Side-chain requirements of a nanobody against an anaerobic dehydrogenase

A surface that mixes aromatic and aliphatic side chains with polar loops and exposed backbone poses a double problem: a binder must cover the nonpolar groups while supplying partners for the polar groups that it shields from water. The site examined here was of this kind, and belonged to an anaerobic dehydrogenase from the bacterial FCB group, possibly represented by a single domain. All structures and binding effects described below were predicted by computation, and none was measured in the laboratory.

Target sequence: MNVFAEVEDHPGYYIFKCPGCGLAHYVNTNPEFGIVWQFNGNLVKPTISPSLFVNASGLNPTTPKCHSFIKEGKIEFLNDCTHELAGKIIDLTEI

Starting nanobody: EVQLVESGGGLVQAGGSLRLSCVASGIIVGFHIMAWYRQPPGNERDWVATINSRGTYYADSVKGRFTVSRDNAKNTLYLQMNSLEPEDTATYYCWDNYYEIWGQGTLVTVSS

Folding the sequences together gives this model.
């Protein structure tokens, strides 16, 4: 069961459900679409490098800071997240 | 290469309307968390509106008057500003929450 999905018409651009934010997050592996992450190509147990840091500045008041690693289909939230799953490791869910 | 380019600013009388556009390249507007900010003269940049996968959100000062939207075919974020007041005078910036990339800004001046 896939936890990452490739975005239609955007090869190398992937989406997943973030359990910490309750929002979709994105991982790009295509330089045509911006900053590139490394990705093991496994939609069921994705590993990406480096970390994701959404709203790192804290400027957006509608979303938490969300800093994570994704390894083998699990999301590892760092302690600087401002949501309830800070410091936790959670299985990603089917998309 | 990632760019956000705002346009549509100008001089408008109080009570008027403007629509700002933010054309993006190197990101996908329809899938990102996108926002509008504004910087009034001599002040810091203030949050105005956000669009994300759950919907749209607004600062109290603009709620009911401003609407954020997007057109995925044109990869463009919009801010419709109605019932403009002199206090809305600012440089308006498009912002991508995910990569934290800013546009250059577009100036809106609301005269009494």

Residues are numbered sequentially along each chain, without an antibody numbering scheme. In the starting model, CDR1 lay against target Val7, His10, Tyr13 and Tyr26, while CDR2 reached target Gly22, Leu23, Asn60 and Thr62. CDR3 and several framework residues met the target segment from Val54 to Thr62. Each variant carried a single nanobody mutation and was compared with the current lead, initially the starting design.

(1) N52H replaced a CDR2 asparagine that only grazed target Leu23, Thr62 and Thr63. Predicted affinity was essentially unchanged, and the mutation was not kept. The histidine rested against Leu23, and small contacts appeared elsewhere, but this extra coverage apparently added little.

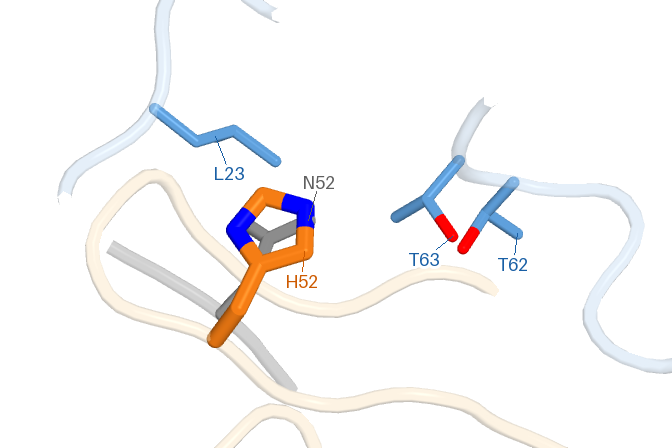
The N52H site with target Leu23, Thr62 and Thr63, showing the old side chain in gray, the new one in orange and target residues in blue. These views use one predicted model apiece and draw its polar contacts as dashes; the text goes by what most predictions agree on, which may be fewer bonds.

(2) F31L altered a CDR1 residue that lay against target Val7 and Tyr26 and hydrogen bonded to Tyr26 through its backbone. The mutation was computed to be neutral and was set aside. Leucine preserved these interactions, suggesting that a nonpolar side chain sufficed without an aromatic ring.

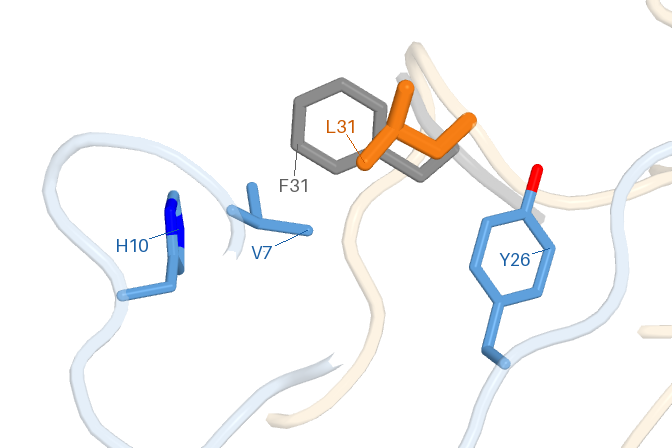
F31L beside target Val7, His10 and Tyr26.

(3) In CDR3, Y98T removed a ring that contacted target Tyr26 and Val54 and hydrogen bonded to the Tyr26 backbone. The variant was about as good a predicted binder as the current lead, which was retained. Threonine merely brushed target Phe53 and Val54, so the tyrosine's contacts seemed dispensable, although new CDR1 contacts may have offered some compensation.

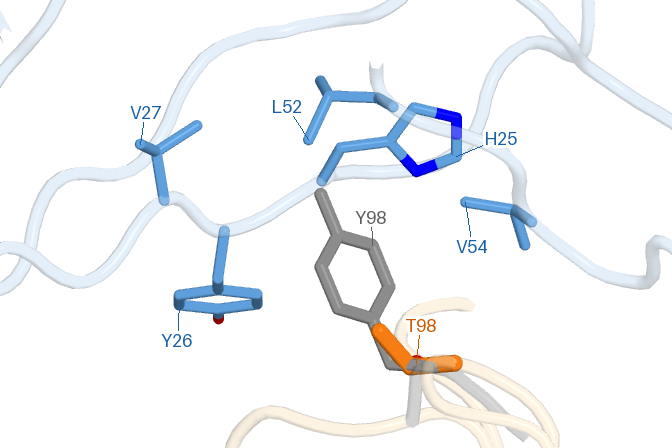
Y98T with target His25, Tyr26, Val27, Leu52 and Val54.

(4) R54I exchanged a CDR2 arginine that touched target Gly22 and Leu23 and hydrogen bonded to the Gly22 backbone. No appreciable effect on binding was predicted, and the arginine stayed. Isoleucine kept only the Leu23 contact, implying that neither the charge nor the hydrogen bond contributed much.

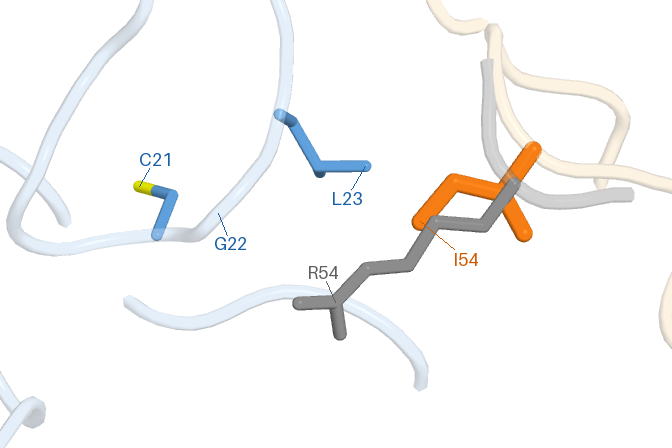
R54I near target Cys21, Gly22 and Leu23.

(5) N97Y substituted a CDR3 asparagine that nestled against target Asn55 and Asn60 and hydrogen bonded to the latter. Predicted affinity fell sharply, and the variant was discarded. The complex could not be modelled reliably, leaving no new contacts to interpret. A bulky ring may simply not have fitted between these polar loop residues.

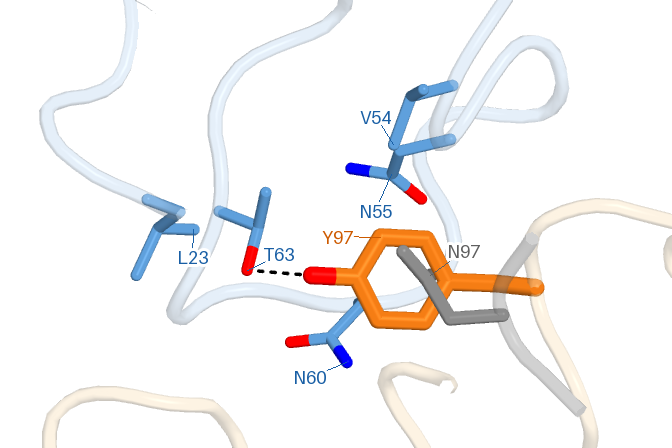
N97Y with target Leu23, Val54, Asn55, Asn60 and Thr63.

(6) I28Y changed a CDR1 isoleucine that rested on target His10 and Tyr13. This variant was a much better predicted binder and became the current lead. Tyrosine kept those contacts, added target Phe33, and formed a backbone-to-backbone hydrogen bond with it. Elsewhere, nanobody Ile27 reached target Gly34, nanobody Ile33 reached target Leu23, and nanobody Asn97 gained a hydrogen bond to target Asn55. The ring probably suited this aromatic cluster and seated CDR1 where its backbone could pair with the target.

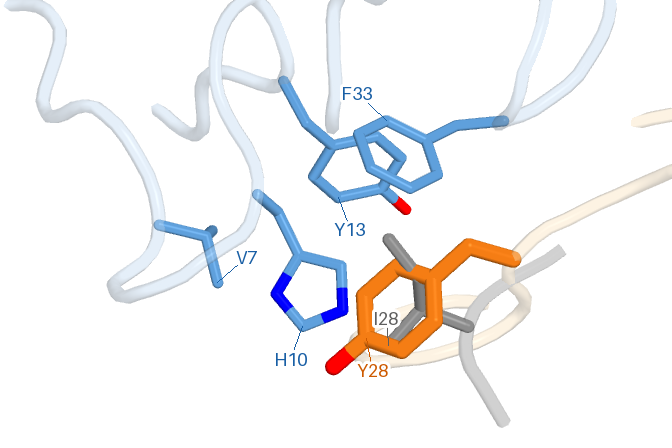
I28Y among target Val7, His10, Tyr13 and Phe33.

(7) N97Q lengthened by one methylene the side chain that now hydrogen bonded to both target Asn55 and Asn60. The mutation was computed to be strongly unfavorable and was rejected. Glutamine still touched both residues but bonded only to Asn60, while nanobody Ile33 lost target Leu23 and nanobody Tyr98 lost target Val54. Together with N97Y, this suggested a space closely matched to the length of asparagine.

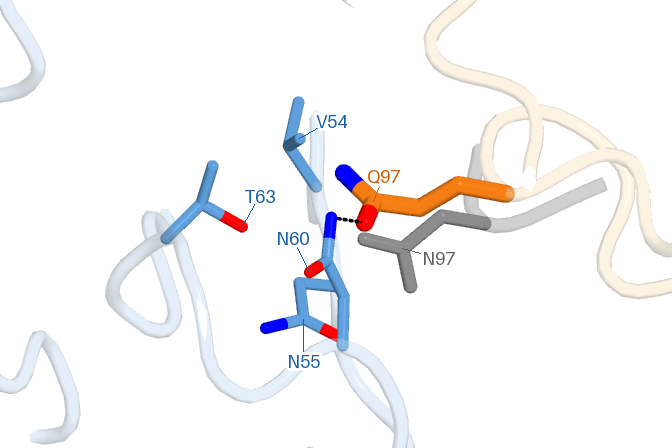
N97Q with target Val54, Asn55, Asn60 and Thr63.

(8) Y28L put an aliphatic side chain in place of the tyrosine lying against target His10, Tyr13 and Phe33. It was predicted to impair binding severely, so the tyrosine remained. Leucine touched the same residues, but the backbone bond to Phe33 disappeared, as did contacts from neighboring nanobody residues to target Gly34 and Leu23. Hydrophobic contact alone seemed insufficient to hold the loop in position.

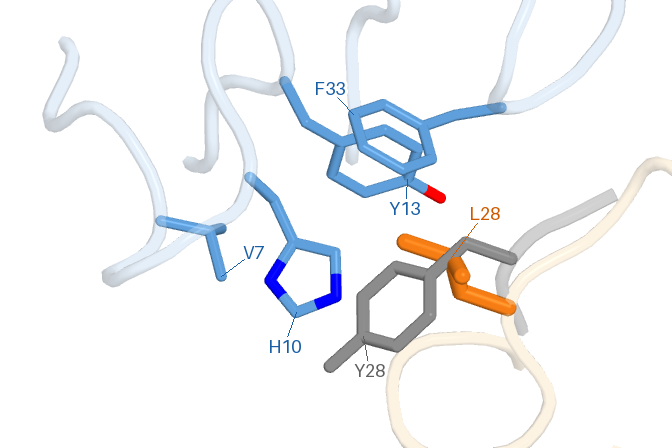
Y28L among target Val7, His10, Tyr13 and Phe33.

(9) I33Y enlarged a CDR1 residue whose only partner was target Leu23. Predicted affinity fell, and the mutation was dropped. The tyrosine reached further, touching target Val54 and Thr63 and hydrogen bonding to target His25 and the Ala24 backbone. However, nanobody Asn97 lost its bonds to target Asn55 and Asn60, and that loss probably outweighed the gains.

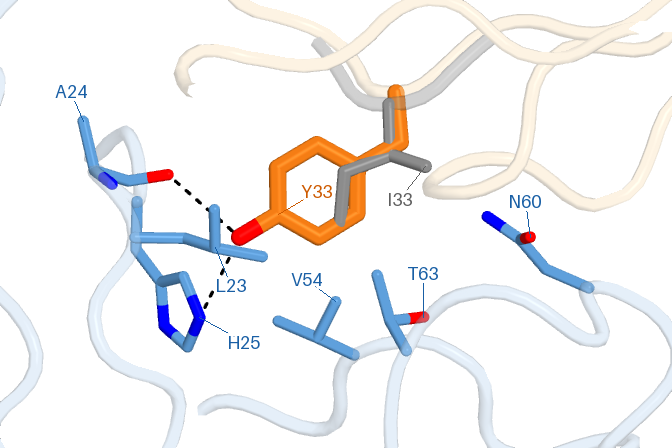
I33Y with target Leu23, Ala24, His25, Val54, Asn60 and Thr63.

(10) Y98S truncated the CDR3 tyrosine, which in the current lead contacted target His25, Tyr26, Trp37 and Val54 and bonded to the Tyr26 backbone. Predicted affinity held roughly steady, and the lead was unchanged. Serine retained only a contact with Tyr26. As with threonine, removing a well-connected ring appeared to cost little.

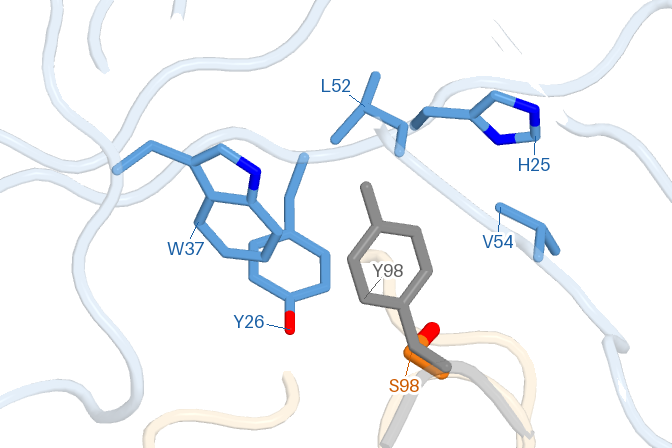
Y98S with target His25, Tyr26, Trp37, Leu52 and Val54.

(11) H32F replaced a CDR1 histidine that hydrogen bonded to target Tyr13 and leaned on target Tyr26. The result was a far poorer predicted binder, which was not carried forward. Phenylalanine touched both tyrosines without a hydrogen bond. Although nanobody Asn97 gained a backbone bond to target Asn55, the links from nanobody Ile27, Tyr28 and Ser53 to target Gly34, the Phe33 backbone and the Ala24 backbone, respectively, were lost. The larger, nonpolar ring may have displaced CDR1.

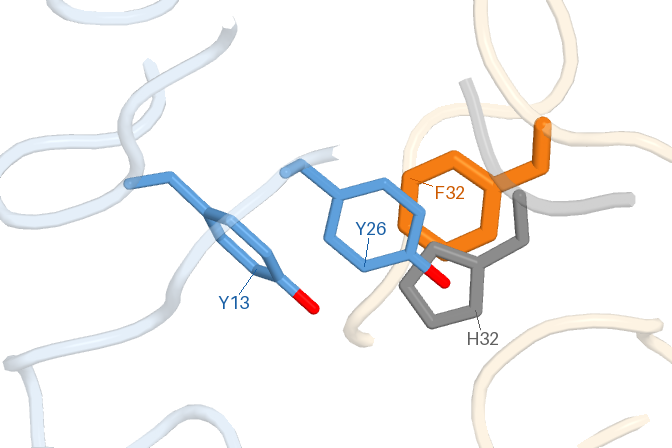
H32F beside target Tyr13 and Tyr26.

(12) G30R added a long, charged side chain to a CDR1 glycine whose backbone hydrogen bonded to target Tyr13. The change was computed to be unfavorable, and glycine was kept. Arginine lost that bond and made only marginal contact with target Val7. Nanobody His32 gained a bond to target Tyr26, while nanobody Glu100 lost a contact with target Ala56. Glycine may have permitted a backbone conformation less accessible to arginine.

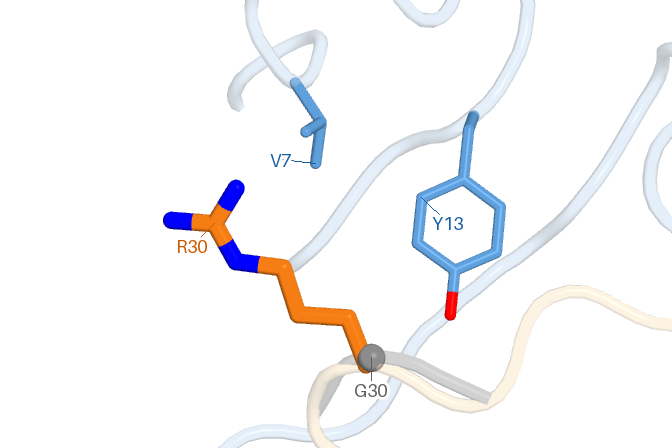
G30R near target Val7 and Tyr13.

(13) Y57L altered a CDR2 tyrosine that lay against target Thr62. The mutation was predicted neither to improve nor to impair binding noticeably, and was not adopted. Leucine made the same contact, which apparently required neither ring nor hydroxyl.

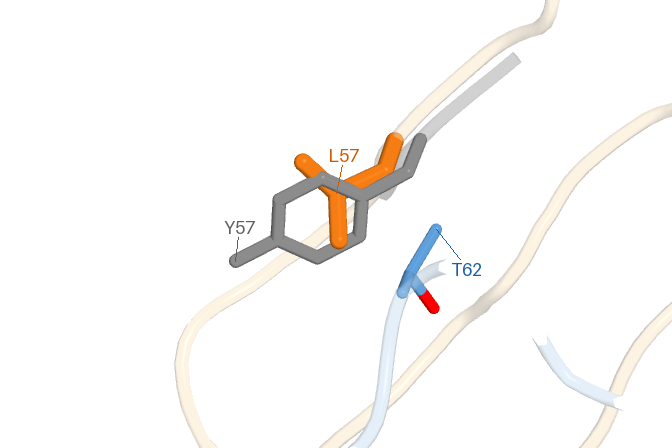
Y57L beside target Thr62.

(14) Y28M introduced a flexible thioether where tyrosine had contacted target His10, Tyr13 and Phe33 and bonded to the Phe33 backbone. Predicted affinity dropped steeply, leaving the current lead in place. Methionine touched only His10; nanobody Ile27 also lost target Gly34, and nanobody Asn97 lost its bond to target Asn55. A flexible chain seemed unable to seat the loop as the ring had.

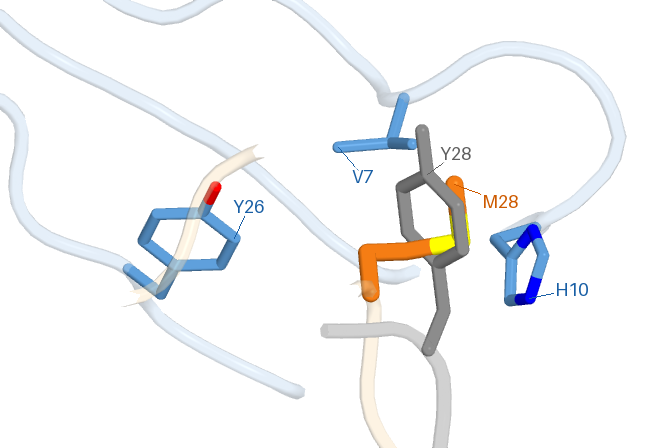
Y28M with target Val7, His10 and Tyr26, with the previous binder superimposed on the new pose.

(15) Y28R placed a positive charge at the same position, within the cluster of target His10, Tyr13 and Phe33. Binding was predicted to be greatly impaired, and the variant was rejected. Arginine kept only the His10 contact, and neighboring nanobody residues lost their hold on target Gly34, Leu23 and the Ala24 backbone. Although arginine can stack on aromatic rings, it apparently found no such arrangement here.

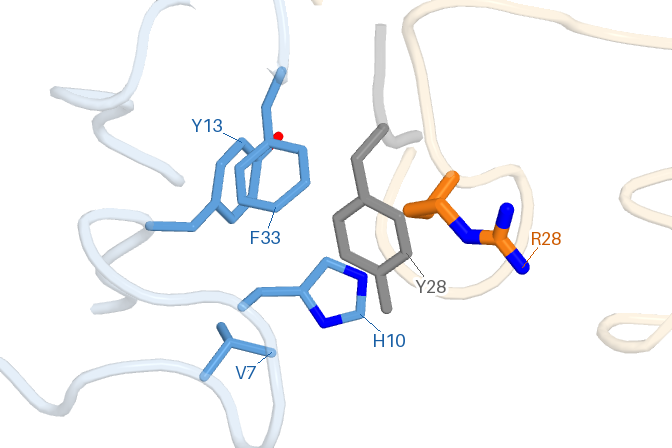
Y28R among target Val7, His10, Tyr13 and Phe33.

(16) Y99V shortened a CDR3 residue that touched target Ile35 and hydrogen bonded to its backbone and to target Tyr26. Predicted affinity rose, and this variant, carrying I28Y+Y99V, became the current lead. Valine scarcely reached Ile35, but nanobody Asn97 gained a backbone-to-backbone bond with target Asn55. The local contacts did not explain the gain; removing the ring may have let CDR3 settle against the Asn55 loop.

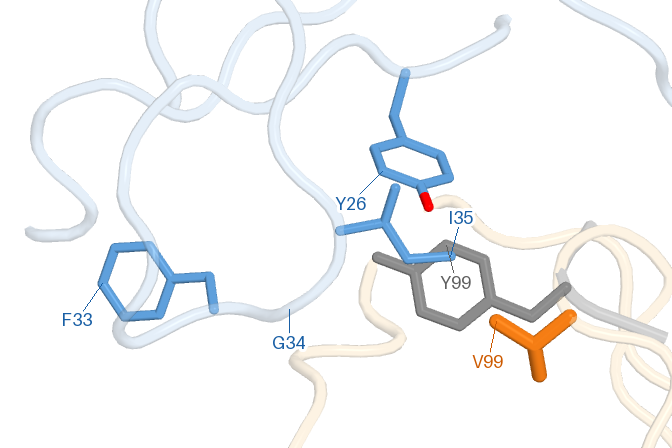
Y99V with target Tyr26, Phe33, Gly34 and Ile35.

(17) Y28I restored the original residue while retaining Val99. In the current lead, the tyrosine contacted target His10, Tyr13 and Phe33, and its backbone bonded to both Tyr13 and Phe33. The reversion was computed to be highly unfavorable and was discarded. Isoleucine touched the same side chains but lacked the backbone bonds, and nanobody Ile27, Gly30 and Ile33 lost their target interactions. The tyrosine's value thus seemed to persist alongside Val99.

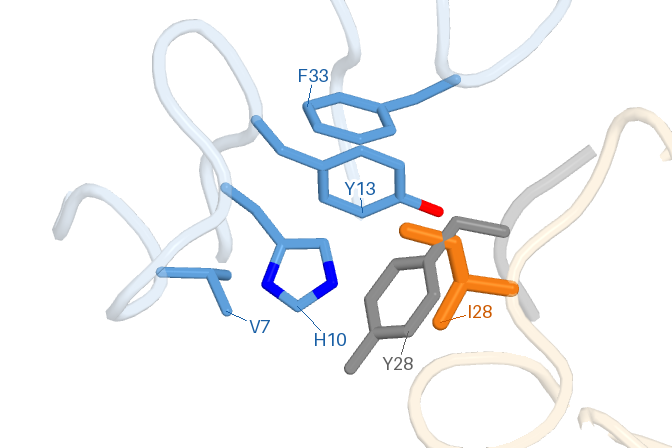
Y28I among target Val7, His10, Tyr13 and Phe33.

(18) Y28E exchanged the same tyrosine, with its aromatic contacts and backbone bonds, for a carboxylate. The variant was a poorer predicted binder and was not kept, though the penalty was smaller than for the other replacements here. Glutamate preserved the contacts and backbone bonds of this position, but nanobody Gly30 lost its bond to target Tyr13 and nanobody Ser53 lost a contact with target Ala24. Retained backbone pairing probably limited the damage, while a charged group likely suited the aromatic cluster less well than a ring.

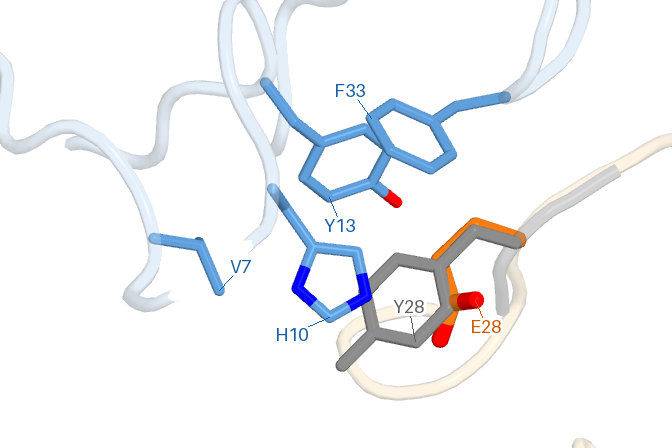
Y28E among target Val7, His10, Tyr13 and Phe33.

(19) H32Q substituted an amide for the histidine that bonded to target Tyr13 and touched target Tyr26. Predicted affinity was little altered, and histidine was retained. Glutamine kept the Tyr26 contact but not the Tyr13 bond, and nearby interactions were both lost and gained, including a new backbone bond between nanobody Gly26 and target Gly34. Loss of the Tyr13 bond alone was therefore unlikely to explain H32F; that residue's bulk or nonpolar character was a more plausible cause.

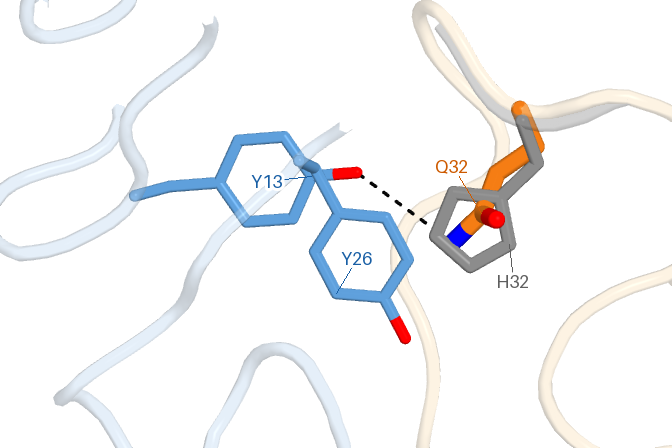
H32Q beside target Tyr13 and Tyr26.

The best design overall carried I28Y+Y99V. It was a far better predicted binder than the starting nanobody, and its interface was modelled with confidence.

Final nanobody: EVQLVESGGGLVQAGGSLRLSCVASGIYVGFHIMAWYRQPPGNERDWVATINSRGTYYADSVKGRFTVSRDNAKNTLYLQMNSLEPEDTATYYCWDNYVEIWGQGTLVTVSS

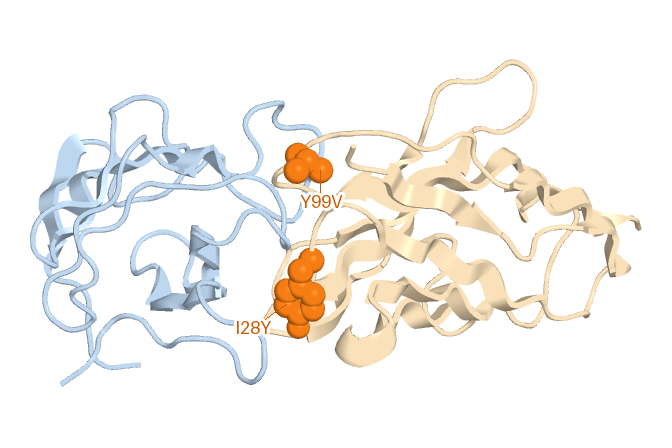
The whole final complex, with the target in pale blue, the nanobody in pale orange and the side chains that differ from the start as orange spheres.

The predictions favored a binder anchored at two places. In CDR1, they favored tyrosine at position 28, lying against target His10, Tyr13 and Phe33 with its backbone paired to Phe33, supported by glycine at 30 and a polar residue, histidine or glutamine, at 32. In CDR3, they favored asparagine at 97, bonded to target Asn55 and Asn60, with the smaller valine preferred to tyrosine at 99. Nanobody Tyr37, Trp47, Thr50, Trp95 and Glu100 also engaged the target loop from Ala56 to Thr62, but were not tested. Positions 31, 52, 54, 57 and 98 tolerated the substitutions tried. The changes to avoid, on this computed evidence, were aliphatic or charged residues at 28, longer side chains at 97, arginine at 30, phenylalanine at 32 and tyrosine at 33. Additional contacts were not predicted to help when they came at the expense of either anchor.